Researcher: The site is a largely helical surface where exposed aromatic and aliphatic side chains lie among charged ones. How can a binder cover the greasy part while giving the polar groups partners to replace their water? The target is a DnaA N-terminal domain-containing protein from Actinomycetota, and the binder is a nanobody, numbered sequentially along its chain.

Target: MELQEIRNRWNEVLDAVLEVDRVSWLSFFDARLAEFDGTVLTLDFSDARKLSSSHEFSQVRINQHQILTQAIYKVFNIEVRIAEQ

Starting binder: QVQLQESGGGLVQAGGSLRLSCAASGNIFGFDRVGWYRQAPGKEREFVAGIQTGTSLYADSVKGRFTISRDNAKNTVYLQMNSLKPEDTAVYYCAAYDNDSPRTYWGQGTQVTVSS

A model of the two together, with the target as the first chain:
């Protein structure tokens, strides 16, 4: 599966996130899909968040990633991990 | 190719209303998502409202006071802002997102100032 295939149906993934948690949907609203190596899907927020910031692993963010990976599984039947850059 | 231009900002007293417009040179309906963001001096840019096909969502701080809408005939997205408060003072930006492209399109921003 290639990155462009994920991009083509990304709105279905976001819809599946919305069905579970509106806060998680909002947290990924401005994500761009930067890379996919077959296992790790890398999200980019730099355009919407121009300031340099450290990506801290809060429990809330970990839970949001789990919601997102479950939504990706629902749409594509693949298991991925989420990275942010 | 696509350019976004915000308008409708200005000075208004607390409790007043403003309607912001985000006009596109291309087809704004062709984007997957359109959102409004704001940035006050010394603060990070924050999400205000967004619209994806059939669904609009709002930041908690504006829910019930602001409404995002779309007019396809005019190729424009609006932000109706009611019951304005001094803490709504910021530069407001619209952004358009296309899943098929790695780029986000931003407007230049419009200033909203709410006086008490």
């Amino acid at each position: 599966m290639e990155l462009q295939e994920i991009r083509n149906r990304w709105n279905e993934v976001l819809d599946a996130v919305l069905e579970v948690d509106r806060v998680s949907w909002l947290s990924f609203f401005d994500a761009r899909l930067a890379e996919f190596d077959g296992t790790v899907l890398t999200l980019d927020f730099s355009d919407a968040r121009k300031l340099s910031s450290s990506h801290e692993f809060s429990q809330v963010r970990i839970n949001q990633h789990q919601i997102l990976t479950q939504a990706i599984y629902k749409v594509f039947n693949i298991e991925v991990r989420i990275a942010e850059q | 190719q696509v350019q976004l231009q915000e308008s409708g900002g200005g000075l208004v007293q607390a409790g007043g209303s403003l309607r912001l417009s985000c006009a596109a040179s291309g087809n704004i309906f062709g984007f997957d998502r359109v959102g409004w963001y704001r940035q006050a001096p010394g603060k990070e840019r924050e999400f205000v409202a967004g619209i994806q096909t059939g669904t609009s969502l709002y930041a908690d701080s504006v829910k019930g006071r602001f409404t995002i809408s779309r007019d396809n005939a005019k190729n424009t997205v609006y932000l109706q802002m009611n019951s304005l408060k001094p803490e709504d003072t910021a530069v407001y930006y619209c952004a358009a997102y296309d899943n098929d492209s790695p780029r986000t399109y931003w407007g230049q921003g419009t200033q909203v100032t709410v006086s008490s």

Modeller: All structures and outcomes here are model predictions, untested by experiment. Each step mutates the parent, meaning the best design so far.

Researcher: Start with Gln52Tyr+Leu57Gln+Pro102Asp. In CDR2, Gln52 meets the target's Asp15 and Trp25, and Leu57 its Arg22, Trp25 and Leu26. In CDR3, the Pro102 backbone hydrogen-bonds to target Arg32. How does the interaction change?

Modeller: It is predicted to be diminished. No reliable binding arrangement emerges, so contacts cannot tell us which mutation is responsible.

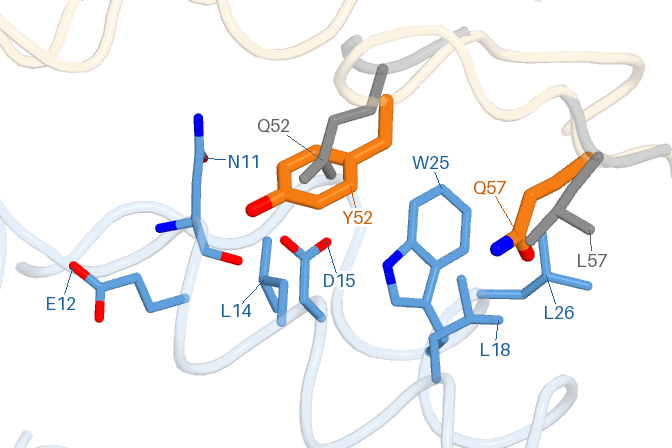
Gln52Tyr and Leu57Gln overlaid on the parent's pose near target Asp15, Trp25 and Leu26, with old side chains gray, new ones orange and target residues blue. Here and below, any dashes link polar atoms that lie close in one sampled model; the description keeps to bonds found in a majority of the models.

Researcher: Take Asp32Phe+Ile51Pro+Asp100Asn. Asp32 hydrogen-bonds to target Asn11 and Asp100 to target Gln4, while Ile51 grazes target Phe29. Does this bind more tightly?

Modeller: No, predicted binding is weaker, with an uncertain pose. Phenylalanine cannot replace aspartate's side-chain hydrogen bond, and proline may distort the strand entering CDR2.

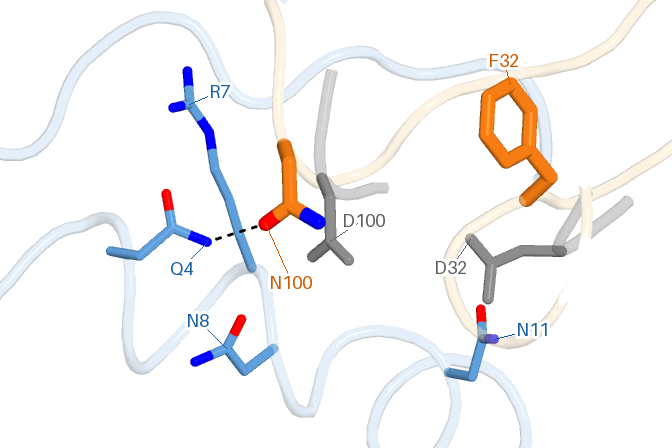
Asp100Asn and Asp32Phe beside target Gln4, Arg7, Asn8 and Asn11.

Researcher: What happens with Arg33Tyr+Leu57Phe+Tyr58Met? Arg33, in CDR1, touches the target's Leu14 and hydrogen-bonds to its Asn11 and Phe29 backbone. Leu57 lies against target Arg22, Trp25 and Leu26; Tyr58 has no lasting contact.

Modeller: Binding probably deteriorates, and the model cannot settle the complex. Losing arginine's long, flexible hydrogen-bond donor is one possible cause.

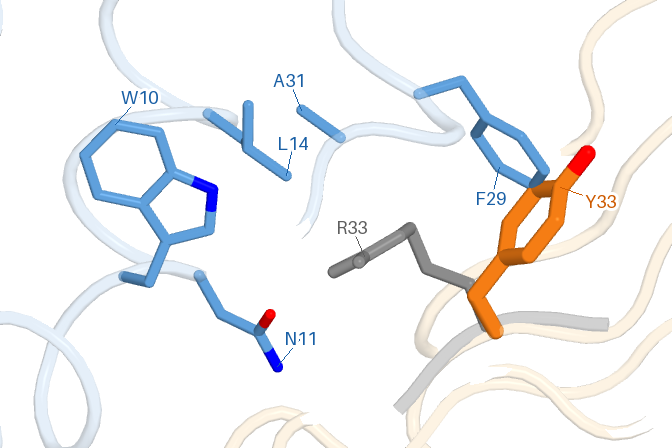
Arg33Tyr overlaid on the parent's pose near target Asn11, Leu14 and Phe29.

Researcher: Would Gly50Val+Tyr97Lys+Pro102Leu make the binder better? Gly50 skims the target's Phe29, Tyr97 rests on its Phe29 and Asp30, and Pro102 bonds through its backbone to target Arg32.

Modeller: Probably not; it looks worse and has no dependable pose. Lysine might be unwelcome between an aromatic ring and the target's nearby arginines, but its effect is not isolated.

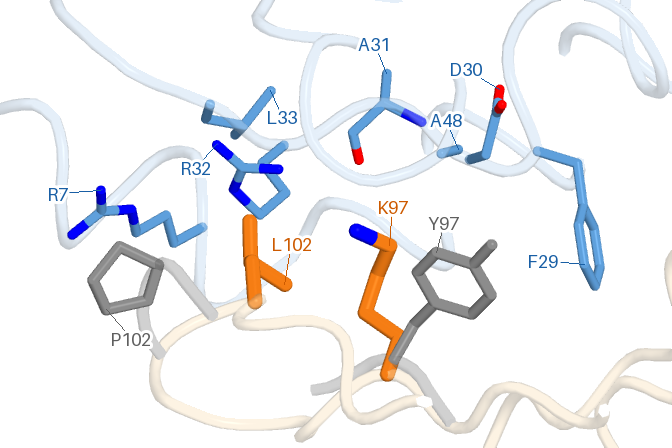
Pro102Leu and Tyr97Lys overlaid on the parent's pose near target Arg7, Phe29, Asp30 and Arg32.

Researcher: Consider Leu57Gln+Pro102Asp+Thr104Arg. Leu57 and Pro102 still have their starting contacts, and Thr104 touches target Asp47. Briefly, how does binding change?

Modeller: The mutations are predicted to boost it, and this becomes the parent. The pose shifts. Gln57 hydrogen-bonds to the target's Arg22 and reaches its Leu18. Asp102 forms salt bridges with target Arg7 and Arg32, while Arg104 pairs with target Asp47 and bonds to the Asp30 backbone. Binder Tyr37 also engages that Asp30, though binder Arg33 lets go of target Asn11. Matching charges plausibly helps, but Gln57 and Asp102 also appeared in the first step, so their company matters.

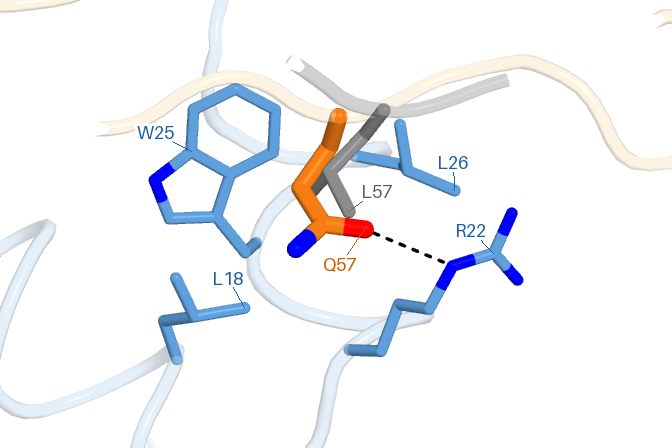
Leu57Gln among target Leu18, Arg22, Trp25 and Leu26.

Researcher: How does Gly50Ile+Ile51Leu+Gln57Leu alter the interaction? Gly50 and Ile51 lie at the edge of target Phe29, Gly50 also near Trp25. Gln57 spans target Leu18, Arg22 and Trp25.

Modeller: The modelled interaction is diminished. Ile50 gains contact with both target rings, while Leu51 makes no steady contact. Leu57 loses target Leu18 and the hydrogen bond to Arg22, and that arginine's salt bridge with binder Asp60 disappears. Added hydrophobic contact apparently fails to repay those losses.

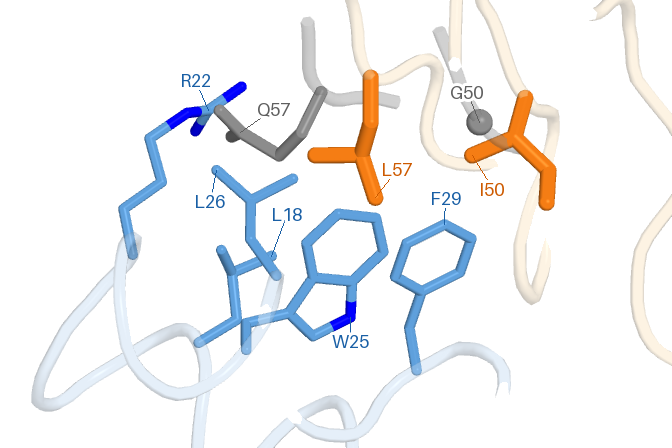
Gln57Leu and Gly50Ile near target Leu18, Arg22, Trp25 and Phe29.

Researcher: Tyr58 now hydrogen-bonds to target Arg22 through its backbone. Does Tyr58Phe bind more tightly than the parent?

Modeller: Yes, it is predicted to, and Phe58 carries forward. The backbone bond survives, as it needs no hydroxyl. The binder's Arg45 loses contact with the target's Leu51, and the contacts do not explain the gain.

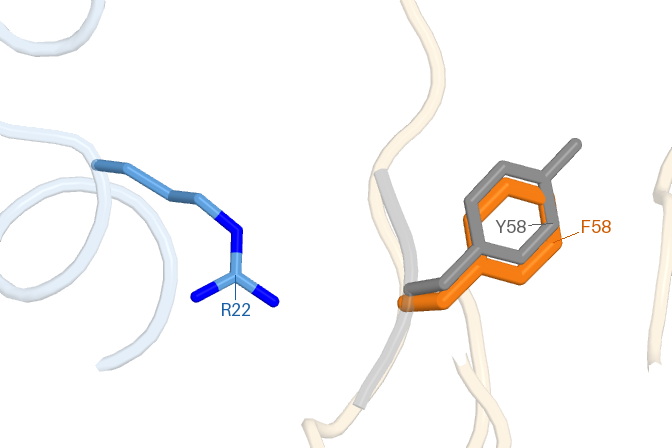
Tyr58Phe beside target Arg22.

Researcher: What happens with Asp32Glu+Asp102Val+Arg104Lys? The Asp32 backbone bonds to target Asn11, Asp102 pairs with target Arg7 and Arg32, and Arg104 holds target Asp30 and Asp47.

Modeller: Binding probably deteriorates sharply, leaving no credible pose. Two mutations preserve charge, whereas valine removes the acid between the target's arginines. That makes it a suspect, though not a proven cause.

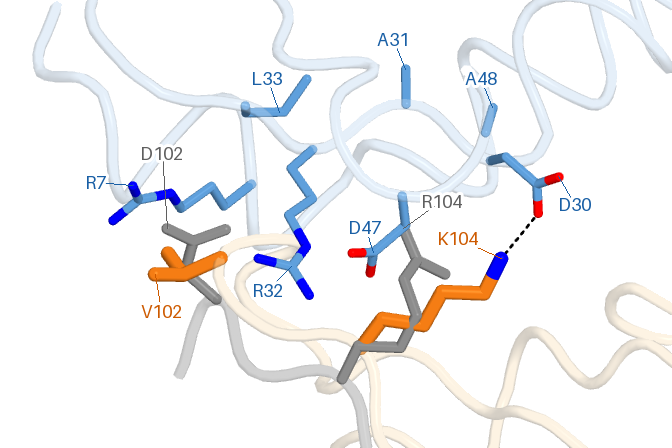
Arg104Lys and Asp102Val near target Arg7, Asp30, Arg32 and Asp47.

Researcher: Would Gln52Tyr+Tyr97Leu+Asn99Asp be better? Gln52 contacts the target's Asn11, Leu14, Asp15 and Trp25, Tyr97 its Arg32, and Asn99 hydrogen-bonds to its Asn11.

Modeller: Probably not; it looks unchanged, so the parent stays. Tyr52 extends to target Phe29 and Leu97 keeps target Arg32. Asp99 gives up target Asn11 for a backbone bond to Gln4, and binder Arg33 loses target Leu14. Gains and losses may cancel.

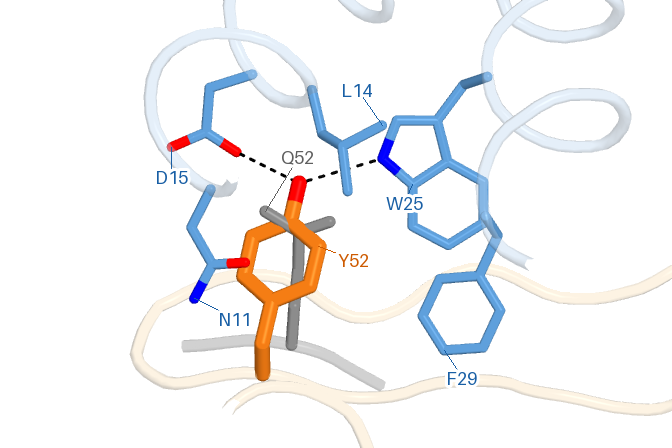
Gln52Tyr among target Asn11, Leu14, Asp15, Trp25 and Phe29.

Researcher: In Val34Leu+Gly50Arg+Arg104Phe, the first two positions only brush target Phe29, with Gly50 also near Trp25, while Arg104 bridges to target Asp47. In short, the effect?

Modeller: It is expected to erode binding severely, and no pose is trustworthy. Arginine at 50 may force bulk and charge against the target's rings, while phenylalanine at 104 offers its acids no polar partner.

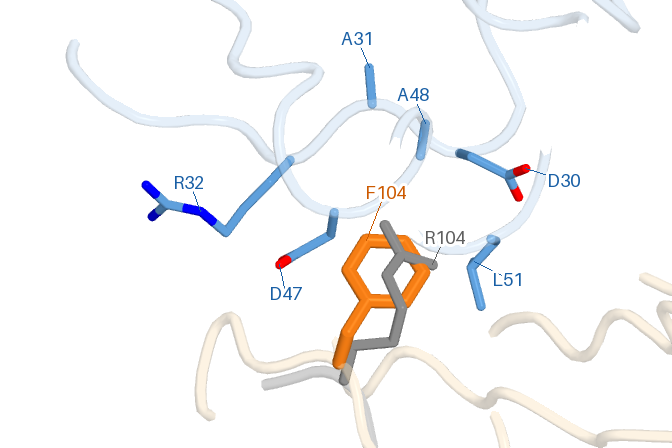
Arg104Phe near target Asp30, Arg32 and Asp47.

Researcher: How does Gln57Asn+Tyr97Leu+Asp100Ser alter things? Gln57 contacts the target's Leu18, Arg22 and Trp25, Tyr97 its Arg32, and Asp100 its Gln4 and Asn8.

Modeller: The predicted interaction is diminished. Asn57 still hydrogen-bonds to target Arg22 but falls short of Leu18. Leu97 keeps its contact, and Ser100 loses target Asn8. An amide at 57 may need glutamine's length too.

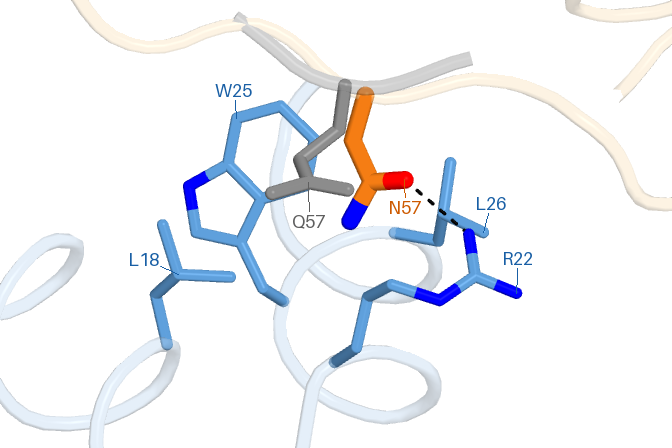
Gln57Asn near target Leu18, Arg22 and Trp25.

Researcher: Does Gln57Phe+Asn99Leu+Arg104Lys bind more tightly? The parent's side chains there hydrogen-bond to target Arg22, Asn11 and the Asp30 backbone, respectively.

Modeller: No, computed binding is much weaker, without a reliable pose. Replacing both amides with hydrocarbons could strand polar partners, and lysine may not reproduce arginine's bonding geometry.

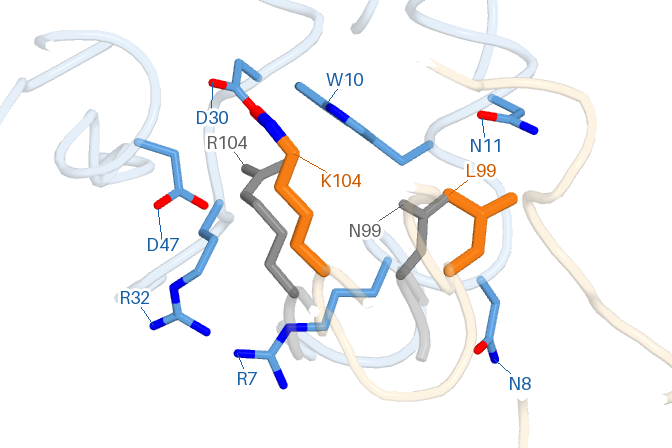
Arg104Lys and Asn99Leu near target Asn11, Asp30 and Asp47.

Researcher: What happens with Gln52Tyr+Ala59Val+Tyr97Leu? Gln52 sits among target Asn11, Leu14, Asp15 and Trp25, Ala59 is just within reach of target Arg22, and Tyr97 touches target Arg32.

Modeller: Binding probably improves, and all three mutations enter the parent. Tyr52 adds contact with the target's Phe29 and hydrogen-bonds to its Asp15 and Trp25, suiting a patch that is both greasy and polar. Val59 grazes target Arg22 and Leu26, and Leu97 keeps Arg32. Binder Thr55 gains target Trp25, and binder Asn99 moves from target Asn11 to Arg7. Tyr52 and Leu97 looked neutral alongside Asp99, so keeping Asn99, adding Val59, or both may make the difference.

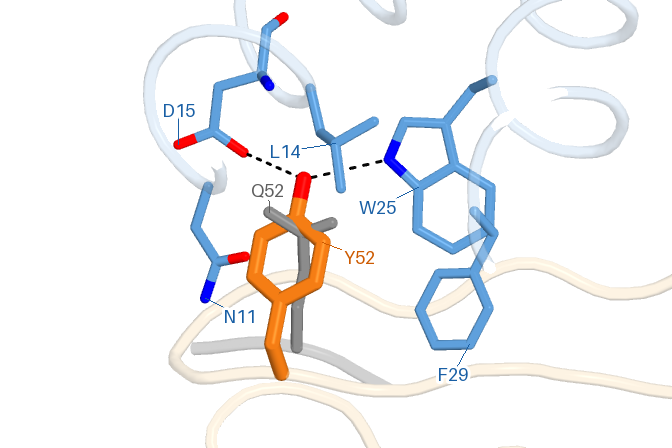
Gln52Tyr against target Leu14, Asp15, Trp25 and Phe29.

Researcher: Would Gln57Met alone be better? Gln57 still lies along target Leu18 and Trp25 and hydrogen-bonds to Arg22.

Modeller: Probably not; it looks far worse. Met57 touches target Arg22, Trp25 and Leu26, but loses Leu18 and the hydrogen bond. Neighbouring binder Thr55 also releases target Asp15 and Trp25. Methionine has similar length, so the amide seems important, perhaps for positioning the whole loop.

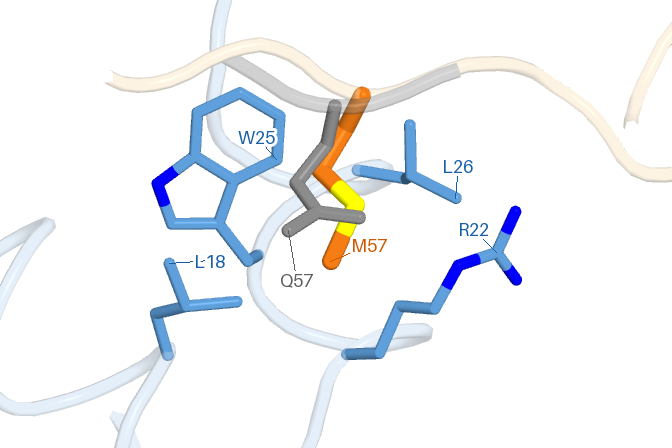
Gln57Met among target Leu18, Arg22, Trp25 and Leu26.

Researcher: Arg104 contacts target Asp30 and Ala48 and forms a salt bridge with Asp47. Briefly, what does Arg104Ser do?

Modeller: It leaves predicted binding about as is, and Arg104 stays. Ser104 bonds to target Asp47 through its backbone, while binder Leu97 gains target Phe29 and Asp30, which may compensate. The salt bridge therefore looks dispensable, and its loss alone is a poor explanation for earlier setbacks.

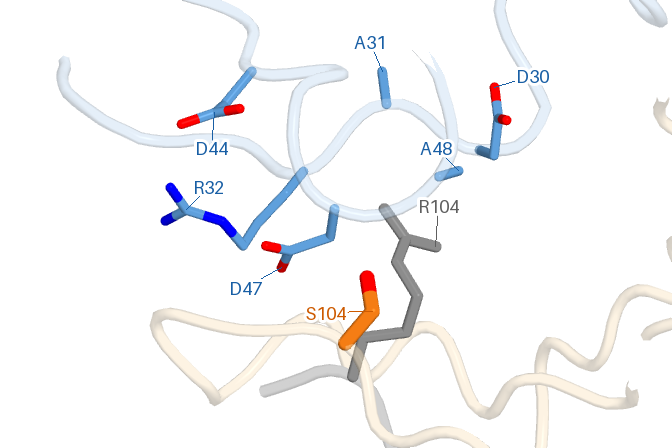
Arg104Ser near target Asp30, Asp47 and Ala48.

Researcher: How does Asp32Tyr+Gly50Pro+Ser56Met alter the interaction? All three make only light contact: Asp32 with the target's Asn11, Gly50 with its Trp25 and Phe29, and Ser56 with its Trp25.

Modeller: It is greatly diminished in the model. Pro50 presses against target Trp25, Leu26 and Phe29, while Tyr32 and Met56 add little. The pose shifts, with binder Phe47 losing target Leu26 and Tyr52 losing contact with target Asn11. Filling the space at 50 may displace its neighbours.

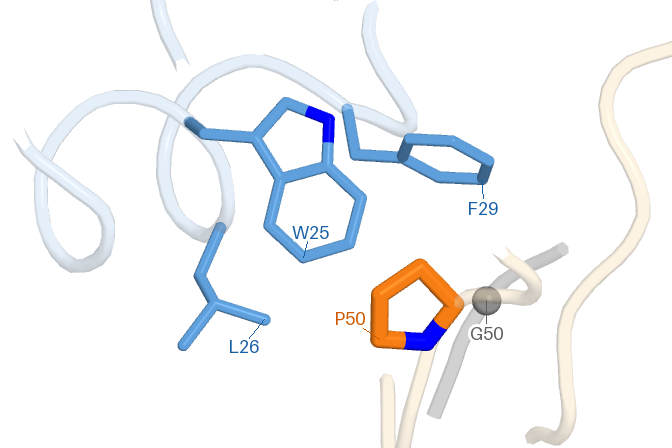
Gly50Pro beside target Trp25, Leu26 and Phe29.

Researcher: Does Asp32Lys+Gly35Arg+Tyr52Ser bind more tightly? Asp32 skims target Asn11, Gly35 skims target Phe29, and Tyr52 covers the patch around target Trp25.

Modeller: No, binding is predicted to be much weaker, and the pose is unresolved. Arginine may not fit where glycine faces Phe29, though losing the tyrosine or reversing the charge at 32 could contribute.

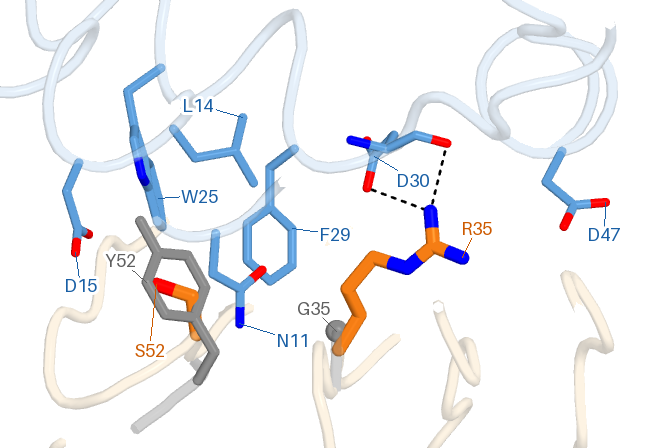
Tyr52Ser and Gly35Arg near target Asp15, Trp25, Phe29 and Asp30.

Researcher: What happens with Thr55His+Gln57Trp+Arg104Met? Thr55 hydrogen-bonds to target Asp15, Gln57 to target Arg22, and Arg104 pairs with target Asp47.

Modeller: Binding probably deteriorates greatly, with no convincing arrangement. Since serine is tolerated at 104, I suspect the larger rings in CDR2, particularly the one replacing Gln57.

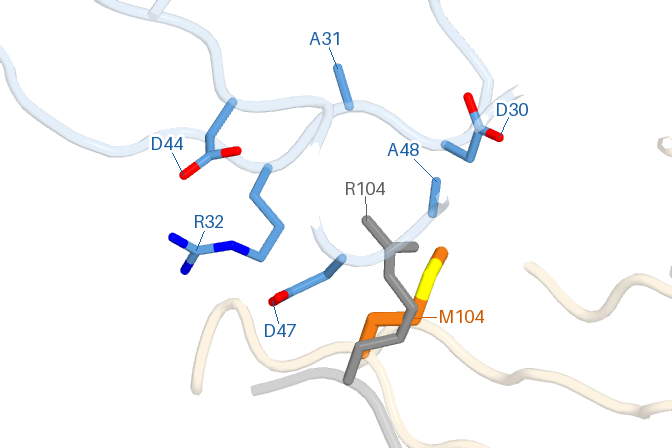
Arg104Met near target Asp30, Asp47 and Ala48.

Researcher: Would Asp32Ser+Val34Leu+Tyr52Ala be better? Asp32 and Val34 lightly touch target Asn11 and Phe29, respectively, while Tyr52 contacts both, plus Leu14, Asp15 and Trp25.

Modeller: Probably not; it looks unchanged, and the parent stays. Ser32 and Leu34 remain peripheral, and Ala52 retains only target Asn11. Binder Arg33 regains target Leu14, and binder Tyr37 and Glu44 find contacts elsewhere, perhaps compensating. Even an extensively connected tyrosine need not be essential.

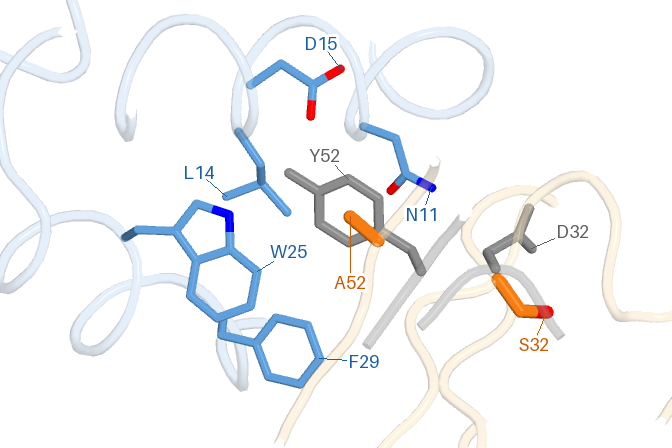
Tyr52Ala and Asp32Ser near target Asn11, Leu14, Asp15, Trp25 and Phe29.

Researcher: Which design is best overall?

Modeller: The one carrying Gln52Tyr+Leu57Gln+Tyr58Phe+Ala59Val+Tyr97Leu+Pro102Asp+Thr104Arg. It is predicted to bind far better than the start, with a confidently modelled interface.

Final binder: QVQLQESGGGLVQAGGSLRLSCAASGNIFGFDRVGWYRQAPGKEREFVAGIYTGTSQFVDSVKGRFTISRDNAKNTVYLQMNSLKPEDTAVYYCAALDNDSDRRYWGQGTQVTVSS

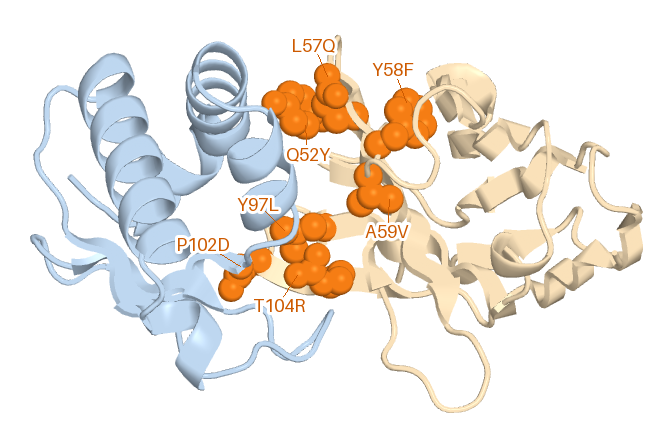
The final complex, with the target pale blue, the binder pale orange and side chains that differ from the start as orange spheres.

Researcher: So what does this target want from a binder?

Modeller: The predictions favor covering its Trp25, Leu26 and Phe29 while satisfying the surrounding polar groups. The clearest preference is glutamine at binder position 57, long enough to reach target Leu18 and able to hydrogen-bond to Arg22. Phenylalanine beats tyrosine at 58, for unclear reasons. An acid at 102 suits target Arg7 and Arg32, although it is never tested alone. Tyr52 and Arg104 fit their surroundings well, yet small residues can stand in at either position in some designs.

The binder's Arg33 holds the target backbone at Phe29 and Ala31, its Phe47 covers target Leu26 and Phe29, and its Tyr37 and Asp60 partner target Asp30 and Arg22. The predictions favor keeping these, along with the glycines at 35 and 50, though every enlargement of those glycines comes with other mutations. Above all, they argue against trading the amide at 57 for a hydrophobic side chain, even beside so greasy a patch.